# Minibinder design against a bacterial polyketide cyclase

The site on this bacterial polyketide cyclase posed a problem of mixed chemistry. Its largely helical surface placed leucine, valine and alanine side chains next to carboxylates, amides and a lysine. A binder had to shield nonpolar atoms from water without stranding the polar groups beside them.

Target sequence: MKTDSLSAKAKTRIKRPPSEVFAAFADADLMSKFWFTRRDKGLKEGETVKWYVGSDDGAFAFDVLVKELRKPERIVIEWMGQDGNPARVVWTFEESEQGDTILTVEESGYAGSNDAIVERALDSTGGFNQVVVAAKALVEHGVEVNVVADHVP

Starting binder, a helical miniprotein of 74 residues: SRIESTLRLRLKYVPPRVAAEYAVEQGLTPDEFRDFLRPILRDLFGDDPELVEIMADVLVRKRERERAAREAAQ

Co-folded model of the target and the binder:
Amino acid sequence: MKTDSLSAKAKTRIKRPPSEVFAAFADADLMSKFWFTRRDKGLKEGETVKWYVGSDDGAFAFDVLVKELRKPERIVIEWMGQDGNPARVVWTFEESEQGDTILTVEESGYAGSNDAIVERALDSTGGFNQVVVAAKALVEHGVEVNVVADHVP
Amino acid sequence: SRIESTLRLRLKYVPPRVAAEYAVEQGLTPDEFRDFLRPILRDLFGDDPELVEIMADVLVRKRERERAAREAAQ
Repeated sequence: MKTDSLSAKAKTRIKRPPSEVFAAFADADLMSKFWFTRRDKGLKEGETVKWYVGSDDGAFAFDVLVKELRKPERIVIEWMGQDGNPARVVWTFEESEQGDTILTVEESGYAGSNDAIVERALDSTGGFNQVVVAAKALVEHGVEVNVVADHVP
Repeated sequence: SRIESTLRLRLKYVPPRVAAEYAVEQGLTPDEFRDFLRPILRDLFGDDPELVEIMADVLVRKRERERAAREAAQ
């Protein structure tokens, strides 16, 4: 299908070294300040980790397969969409000439109907662009903007 | 309209769902909405015209579903 080539992309400059930006996504305590709230264990290549949405005892959890974890340059995971189809997410943390980070997040590998793929690409593009800006606020300024907790449907 | 033109010039900051709700409020026909969407979709997902048309069609149909759901909830 032609839509199989769609991906959701977010890209921003964060005025901190790649190691600090990488930590915002690799460290569960840091991520909880702007995105998902906790994990059942630390990230490890080849392992499935549960990520949680919300903080109460009945919080929804979903499985994240960690495919690659190369500190401080790259994270690759696979997770399921609401339709039960997998997708791959790749973070890259490239150092600029100034020592800043160029952060790219890309979700791809969609399956399903054309409608489902298009809607997933649109939704994830919006979501990841909010996430990278929230990460920038945290890493550069210590400001917590939680894109999950503050979401209004 | 001038609002539509301003929105098209600032497209990377307007989520497609917000643009769809705006288009319903402005009474755009399906063809007008497709014309409004195409530059947004090209900016976000690239210039492949077949993909842009598939995505535009999905959004037109989504606009109709969301409007119907909102009216039913009133």

All structures here were computed, and each verdict rests on a prediction for the interface rather than on a measured affinity. A script chose the changes, and each variant was built on and compared with the current lead, the best design up to that point. The starting binder was the first lead, although it could not be placed on the target with confidence.

## Side chains along the binder's helices

Changing Tyr13 to Phe in helix 1 left predicted affinity about the same. The ring lost only its hydroxyl, and the binding mode remained uncertain, so the starting design stayed the lead.

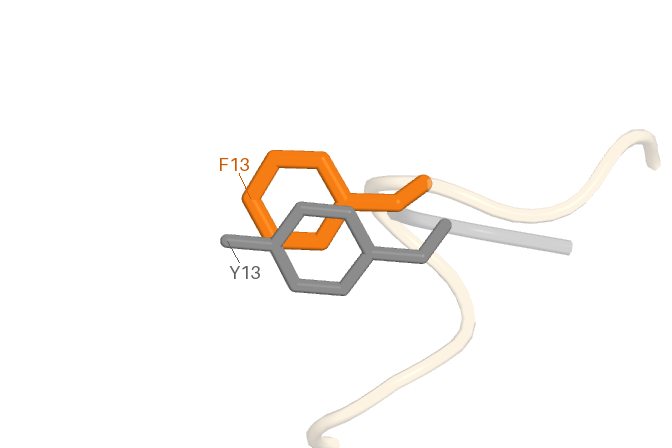
Tyr13 to Phe, with the old side chain gray and the new one orange; target residues, blue in these close-ups, are too distant to appear here. Dashes in these pictures mark polar contacts in a single prediction; the text follows the consensus of the predictions, so the two can differ.

With Phe45 changed to Leu in helix 3, the binder underperformed in silico. Leucine offers less nonpolar surface than phenylalanine, which may have mattered, but neither design had a reliable pose in which to check.

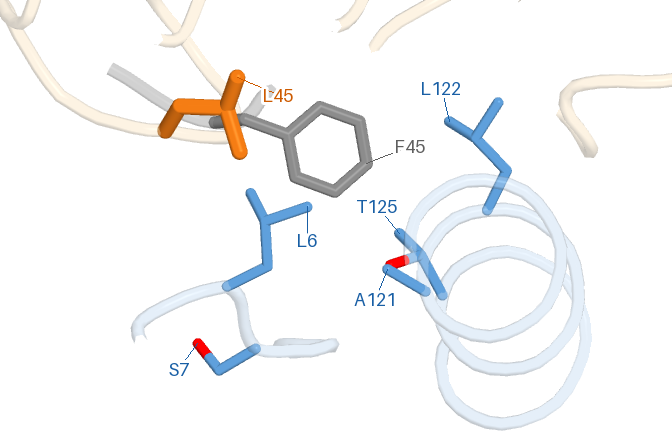
Phe45 to Leu, with target Leu6, Ser7, Ala121, Leu122 and Thr125.

Arg17 to Leu in helix 2, together with Asp48 to Glu in a loop, made no appreciable difference to the prediction. Removing a positive charge and lengthening an acidic side chain left the docking unresolved, and neither change was kept.

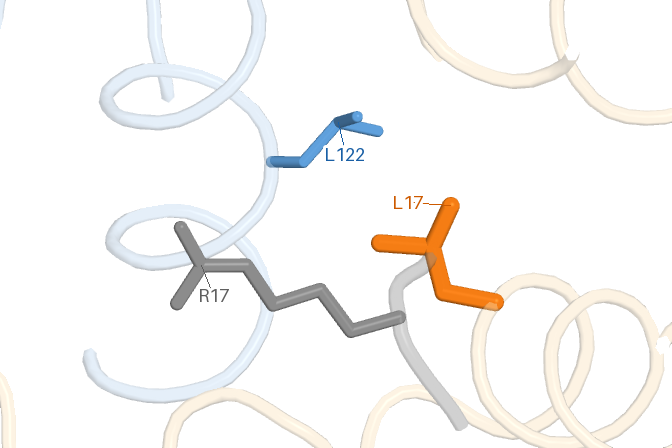
Arg17 to Leu near target Leu122, with the old binder superimposed on the new pose.

Val58 to Arg, in helix 4, was expected to reduce affinity. A compact nonpolar residue became long and charged, but there were no trustworthy contacts to explain the loss.

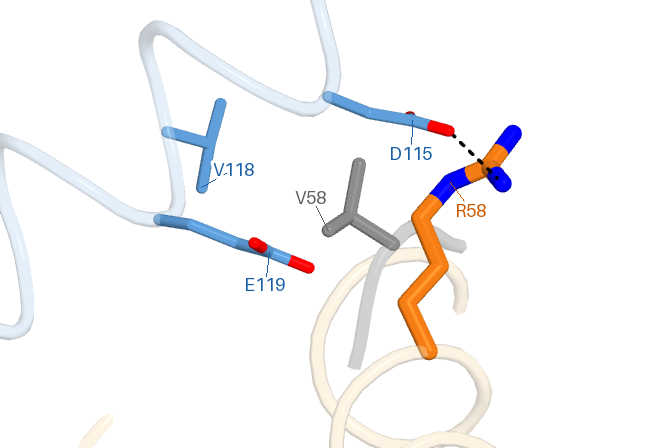
Val58 to Arg, with target Asp115, Val118 and Glu119.

A variant combining Phe45 to Leu with Val58 to Tyr came out behind in the prediction. Its placement was again uncertain. Since Leu45 had been unfavorable alone, the tyrosine could not be judged separately, and the starting design remained the lead.

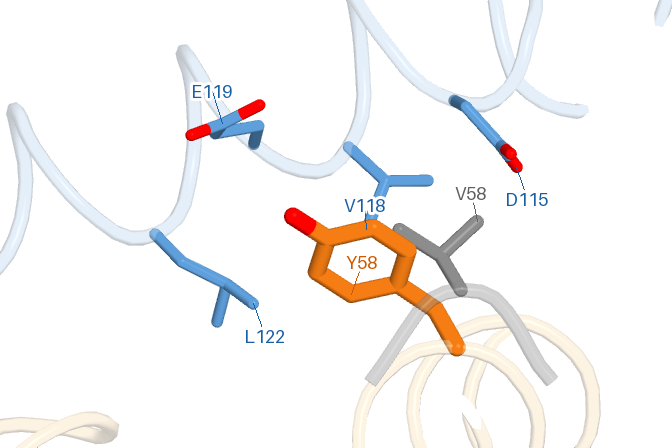
Val58 to Tyr, with target Asp115, Val118, Glu119 and Leu122.

## The loop between helices 1 and 2

When Val14 was changed to Gln, predicted affinity increased greatly, and this variant became the current lead. The binder now had a well-defined position on the target, although Gln14 itself only grazed target Gly126 and Gln130.

Other residues made the firmer contacts. Binder Tyr13 lay against target Asn129 and made a backbone hydrogen bond to Gln130, while binder Pro16 rested on Leu122 and Asp123. From helix 4, Val58 met target Asp115, Val118 and Glu119, and Lys62 and Arg65 formed salt bridges with Glu119. Glutamine may have suited the polar surroundings better than valine, or favored a loop shape that let its neighbors dock. Its own slight contacts could not account for so large a gain.

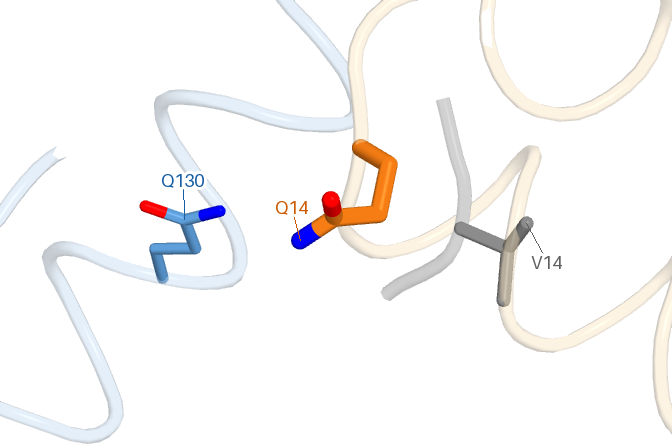
Val14 to Gln beside target Gln130, with the old binder overlaid on the new pose.

## Helices 3 and 4

Val52 to Ile, in helix 4, gave what was expected to be a much weaker binder. Neither side chain had a persistent contact with the target, yet the pose moved. Binder Tyr13 gained contact with Gln130 and binder Asp48 paired with Lys2, while target Glu119 lost both its packing against Val58 and its salt bridge to Lys62. The extra methylene may have disturbed the binder's own packing and so altered how helix 4 was presented.

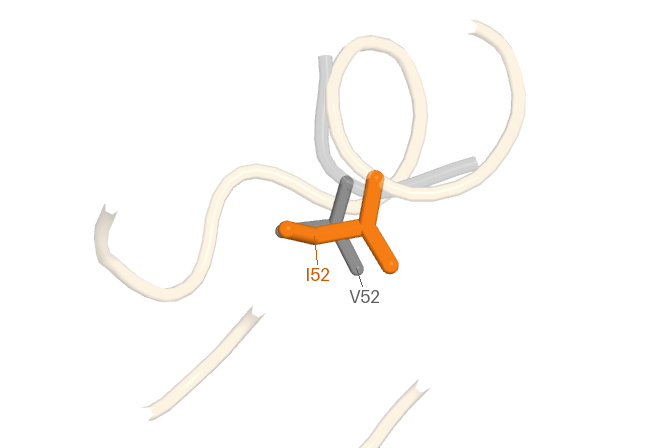
Val52 to Ile, with no target residue near enough to be drawn.

Changing Leu41 to Glu in helix 3 and Glu50 to Leu in helix 4 sharply decreased predicted affinity. In the current lead, Leu41 had brushed target Leu122 and Glu50 had no consistent partner. The variant could no longer be docked reliably. A carboxylate near a leucine was a plausible liability, but the two changes were not separated.

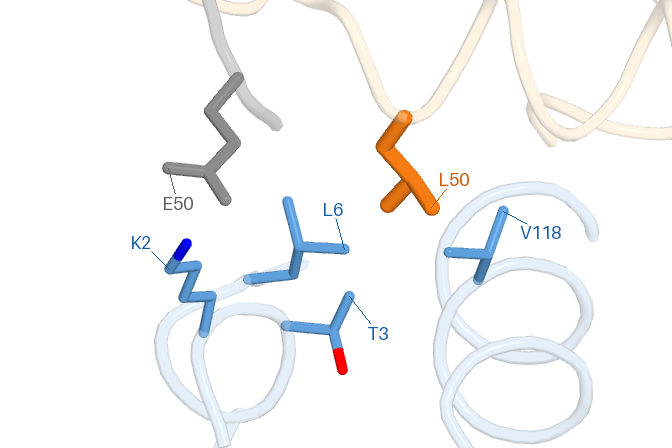
Glu50 to Leu, with the variant superimposed on the earlier design's pose beside target Lys2, Thr3, Leu6 and Val118.

## The stretch of target from Asp115 to Gln130

Tyr13 to Phe, now made alongside Gln14, came out far behind in the prediction. The phenyl ring kept the contact with target Asn129 and added one with Gln130, and the backbone hydrogen bond survived. Elsewhere, binder Phe45 gained target Leu6, but Pro16 came away from Asp123 and Val58 from Glu119. The local contacts did not explain the loss. A change that had been neutral in the poorly docked starting design was costly in this one, and Tyr13 stayed.

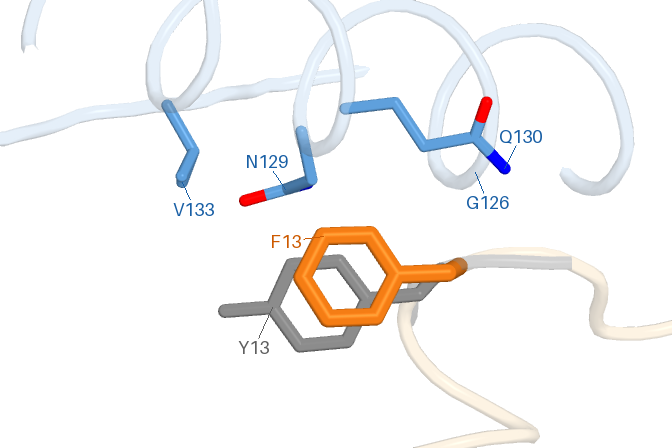
Tyr13 to Phe, with target Gly126, Asn129, Gln130 and Val133.

Replacing Val58 with Met was expected to reduce affinity substantially. Methionine touched the same target residues, Asp115, Val118 and Glu119, but the pose shifted. Binder Pro16 lost Asp123, while binder Tyr13, Phe45 and Asp48 picked up Gln130, Leu6 and Lys2, respectively. Together with the earlier arginine result, this suggested that position 58 had room for a short side chain and accommodated longer ones poorly.

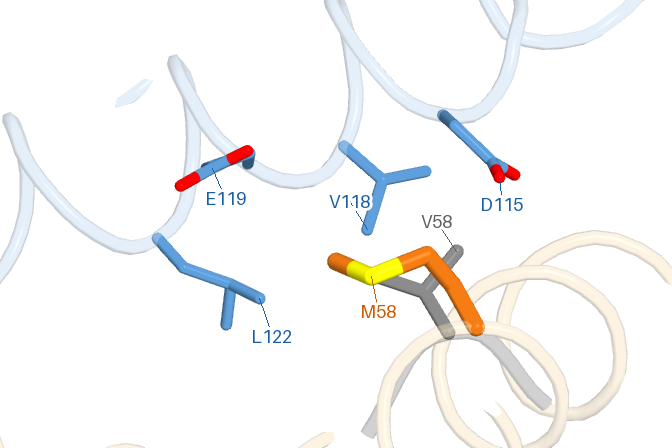
Val58 to Met, with target Asp115, Val118, Glu119 and Leu122.

The variant with Arg65 changed to Lys, farther along helix 4, underperformed by a wide margin in silico. Arginine had formed a salt bridge with target Glu119, whereas lysine found no lasting partner, and binder Val58 also lost Glu119. New contacts from binder Tyr13 to Gln130, Asp48 to Lys2 and Leu51 to Leu6 did not compensate. The charge was unchanged, so arginine's longer reach and broad guanidinium group were probably what had suited this carboxylate.

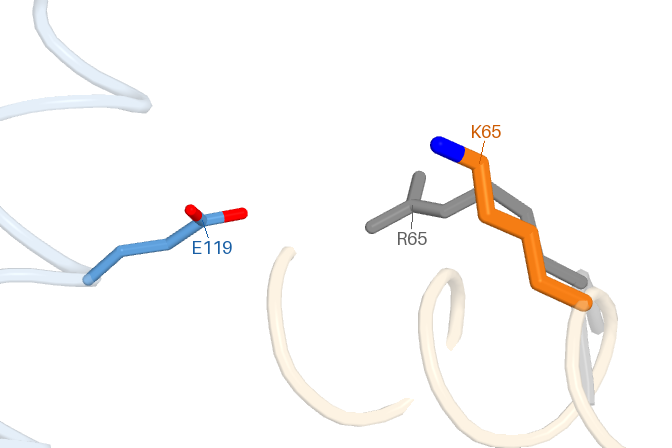
Arg65 to Lys, with target Glu119.

## Helix 1 and the start of helix 2

Predicted affinity fell steeply when Leu11 in helix 1 was changed to Asn. Leucine had only skimmed target Leu122, Thr125 and Gly126, and asparagine kept none of these contacts. Binder Phe45 gained Leu6, but Lys12 lost Asn129, Tyr13 lost its backbone hydrogen bond to Gln130, and Pro16 lost Asp123. Leucine may have held this segment in place, a job for which the polar, less helix-friendly asparagine was ill suited.

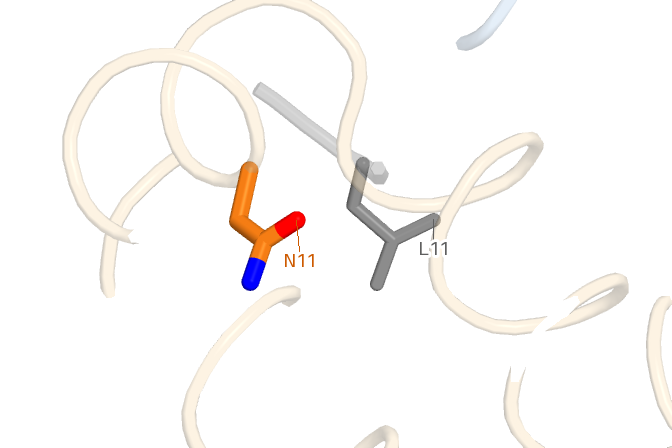
Leu11 to Asn, with the old binder overlaid on the new pose and no target residue close enough to show.

Pro16 to Phe, at the start of helix 2, produced a design expected to bind much more weakly. Proline had sat against target Leu122 and Asp123, but the larger ring barely reached Leu122. Binder Pro15 moved onto that leucine, and Tyr13 and Phe45 gained Gln130 and Leu6, while binder Met55 lost Leu122 and Val58 lost Glu119. Proline's compact shape and constrained backbone may both have helped this junction fit.

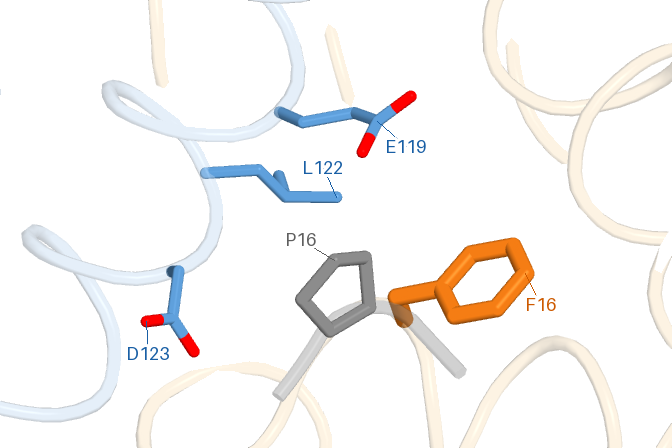
Pro16 to Phe, with target Glu119, Leu122 and Asp123.

Gln14 to Tyr combined with Pro16 to Arg fell far behind the current lead in the prediction. Tyr14 kept a faint contact with target Gln130 but not Gly126. Arg16 formed a salt bridge with Asp123 and gave up Leu122. Binder Pro15 settled on Leu122 and Gly126, and Leu51 on Leu6, while Val58 and Lys62 both lost Glu119. The new ion pair was not enough to carry the variant, though neither change could be blamed individually.

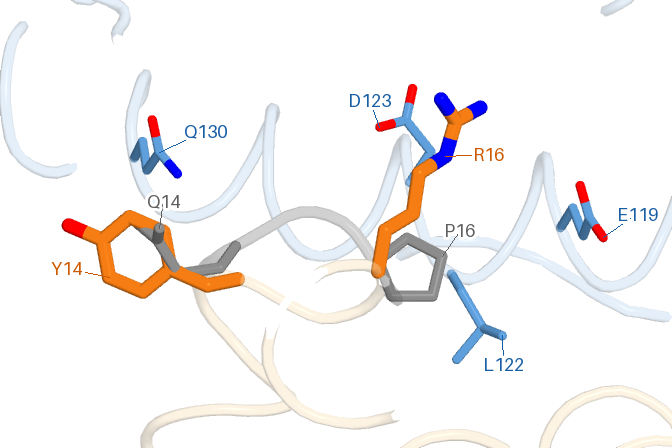
Pro16 to Arg and Gln14 to Tyr, with target Glu119, Leu122, Asp123 and Gln130.

Pairing Tyr13 to Asn with Pro16 to Leu was expected to reduce affinity greatly. Asn13 retained the backbone hydrogen bond to target Gln130 but lost the ring's contact with Asn129, and Leu16 kept Leu122 without Asp123. Binder Pro15 again met Leu122 and Gly126, and Arg17 hydrogen-bonded to the backbone of target Val152. Across the interface, binder Phe45 lost Thr125, Ile54 lost Thr3 and Val58 lost Glu119. Either change could have contributed, although every variant lacking Pro16 had fared poorly.

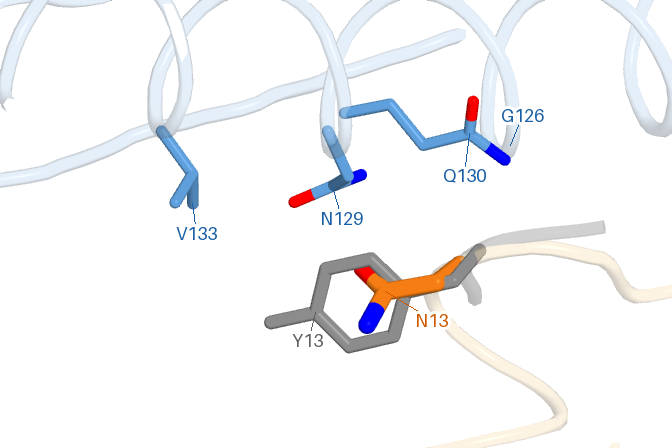
Tyr13 to Asn, with target Gly126, Asn129, Gln130 and Val133.

Tyr13 to Phe together with Arg63 to Met, in helix 4, outperformed the current lead in silico and replaced it. Phe13 preserved tyrosine's contact with target Asn129 and the backbone hydrogen bond to Gln130. Neither residue at position 63 engaged the target consistently, so the contacts did not explain the gain. Phe13 alone had been strongly unfavorable on the same lead, which pointed to Met63 as the difference, perhaps acting through the binder's own structure. Met63 was never tried with Tyr13, and both changes were carried forward.

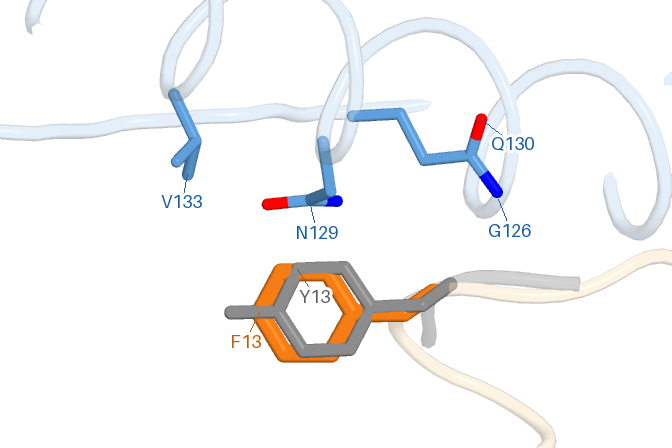
Tyr13 to Phe, shown against target Gly126, Asn129, Gln130 and Val133.

## Side chains of helices 4 and 2

Changing Val60 to Ile in helix 4 left predicted affinity essentially level. Neither residue made a stable contact with the target. The added methylene was tolerated here, unlike at position 52, but was not kept.

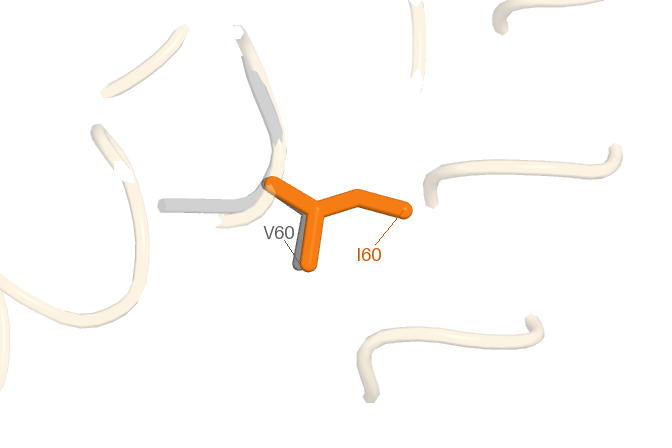
Val60 to Ile, with no target residue within drawing distance.

Arg17 to Lys, in helix 2, came out about even in the prediction, and the current lead stood. Both side chains only glanced off target Pro153. With no salt bridge at stake, the choice of cation appeared to matter little.

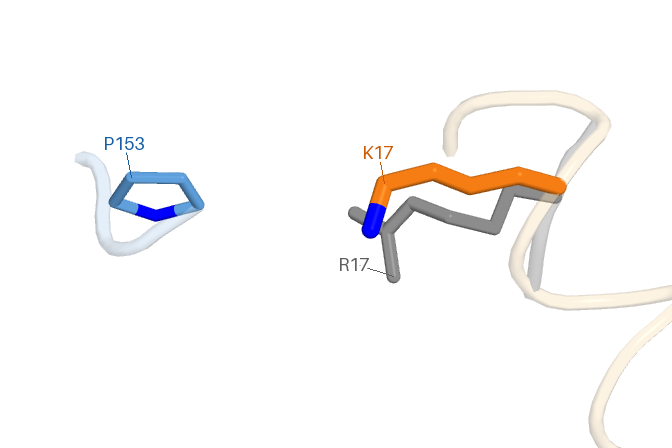
Arg17 to Lys, with target Pro153.

With Met55 changed to Trp in helix 4, predicted affinity decreased markedly, and the current lead was retained. Methionine had fitted among target Leu6, Val118 and Leu122, and tryptophan touched these as well as Ala121. However, binder Phe45 lost Ala121, and binder Leu51 traded Thr3 for Leu6. The rigid indole probably crowded its neighbors in a patch that flexible methionine already filled.

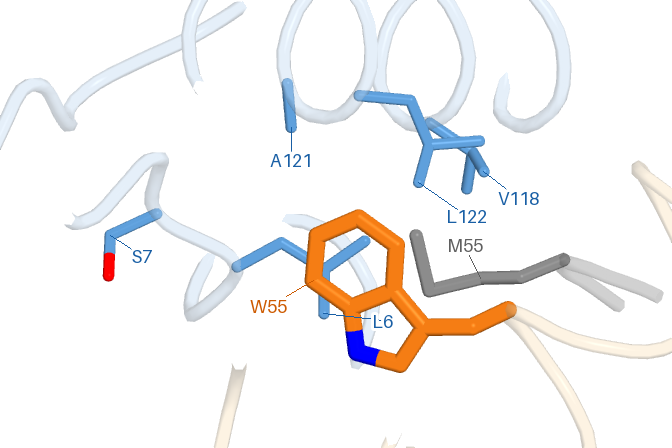
Met55 to Trp, with target Leu6, Ser7, Val118, Ala121 and Leu122.

## What the site asked of a binder

The best design carried Tyr13 to Phe, Val14 to Gln and Arg63 to Met. It had a confidently modelled interface and was expected to be a far stronger binder than the starting design.

Its sequence: SRIESTLRLRLKFQPPRVAAEYAVEQGLTPDEFRDFLRPILRDLFGDDPELVEIMADVLVRKMERERAAREAAQ

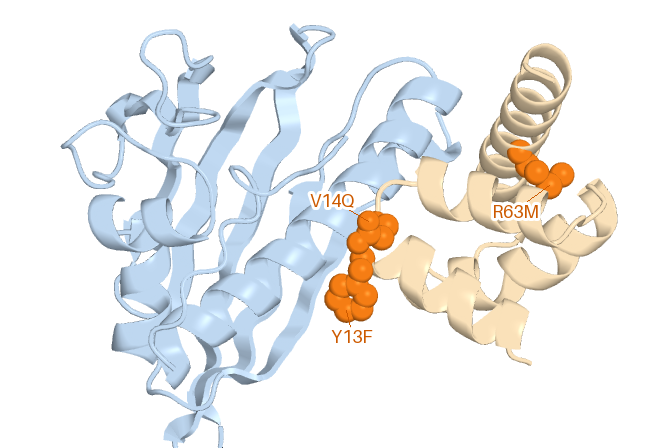
The final complex, with the target pale blue, the binder pale orange and the side chains that differ from the start as orange spheres.

The predictions favored a closely fitted nonpolar center. Binder Phe45 spanned target Leu6, Ser7, Ala121, Leu122 and Thr125, while Met55 covered Leu6, Val118 and Leu122. Binder Leu59 added to the cover on Leu122, and Leu51 and Ile54 lay against Thr3. The preferred side chains were an aromatic ring at 45, a flexible nonpolar chain at 55 and a small valine at 58, facing Asp115, Val118 and Glu119.

Complementary charges bordered this center. Binder Glu50 paired with target Lys2, Arg61 with Asp115 and Lys62 with Glu119. Arginine was preferred to lysine at 65, although its salt bridge was not among the final design's contacts.

At the other end, the predictions favored an aromatic residue at 13 against target Asn129, backed by Lys12 and the backbone hydrogen bond to Gln130, and proline at 16 against Leu122 and Asp123. Leu11 and Gln14 mattered more than their light contacts suggested, and Phe13 was favorable only in company with Met63.

The changes to avoid, on this computed evidence, were added bulk at 52, 55 and 58, a polar residue such as asparagine at 11, and replacement of Pro16. New contacts were a poor guide by themselves, since many variants gained some while loosening their hold on target Glu119 or Asp123 and came out far behind in the prediction.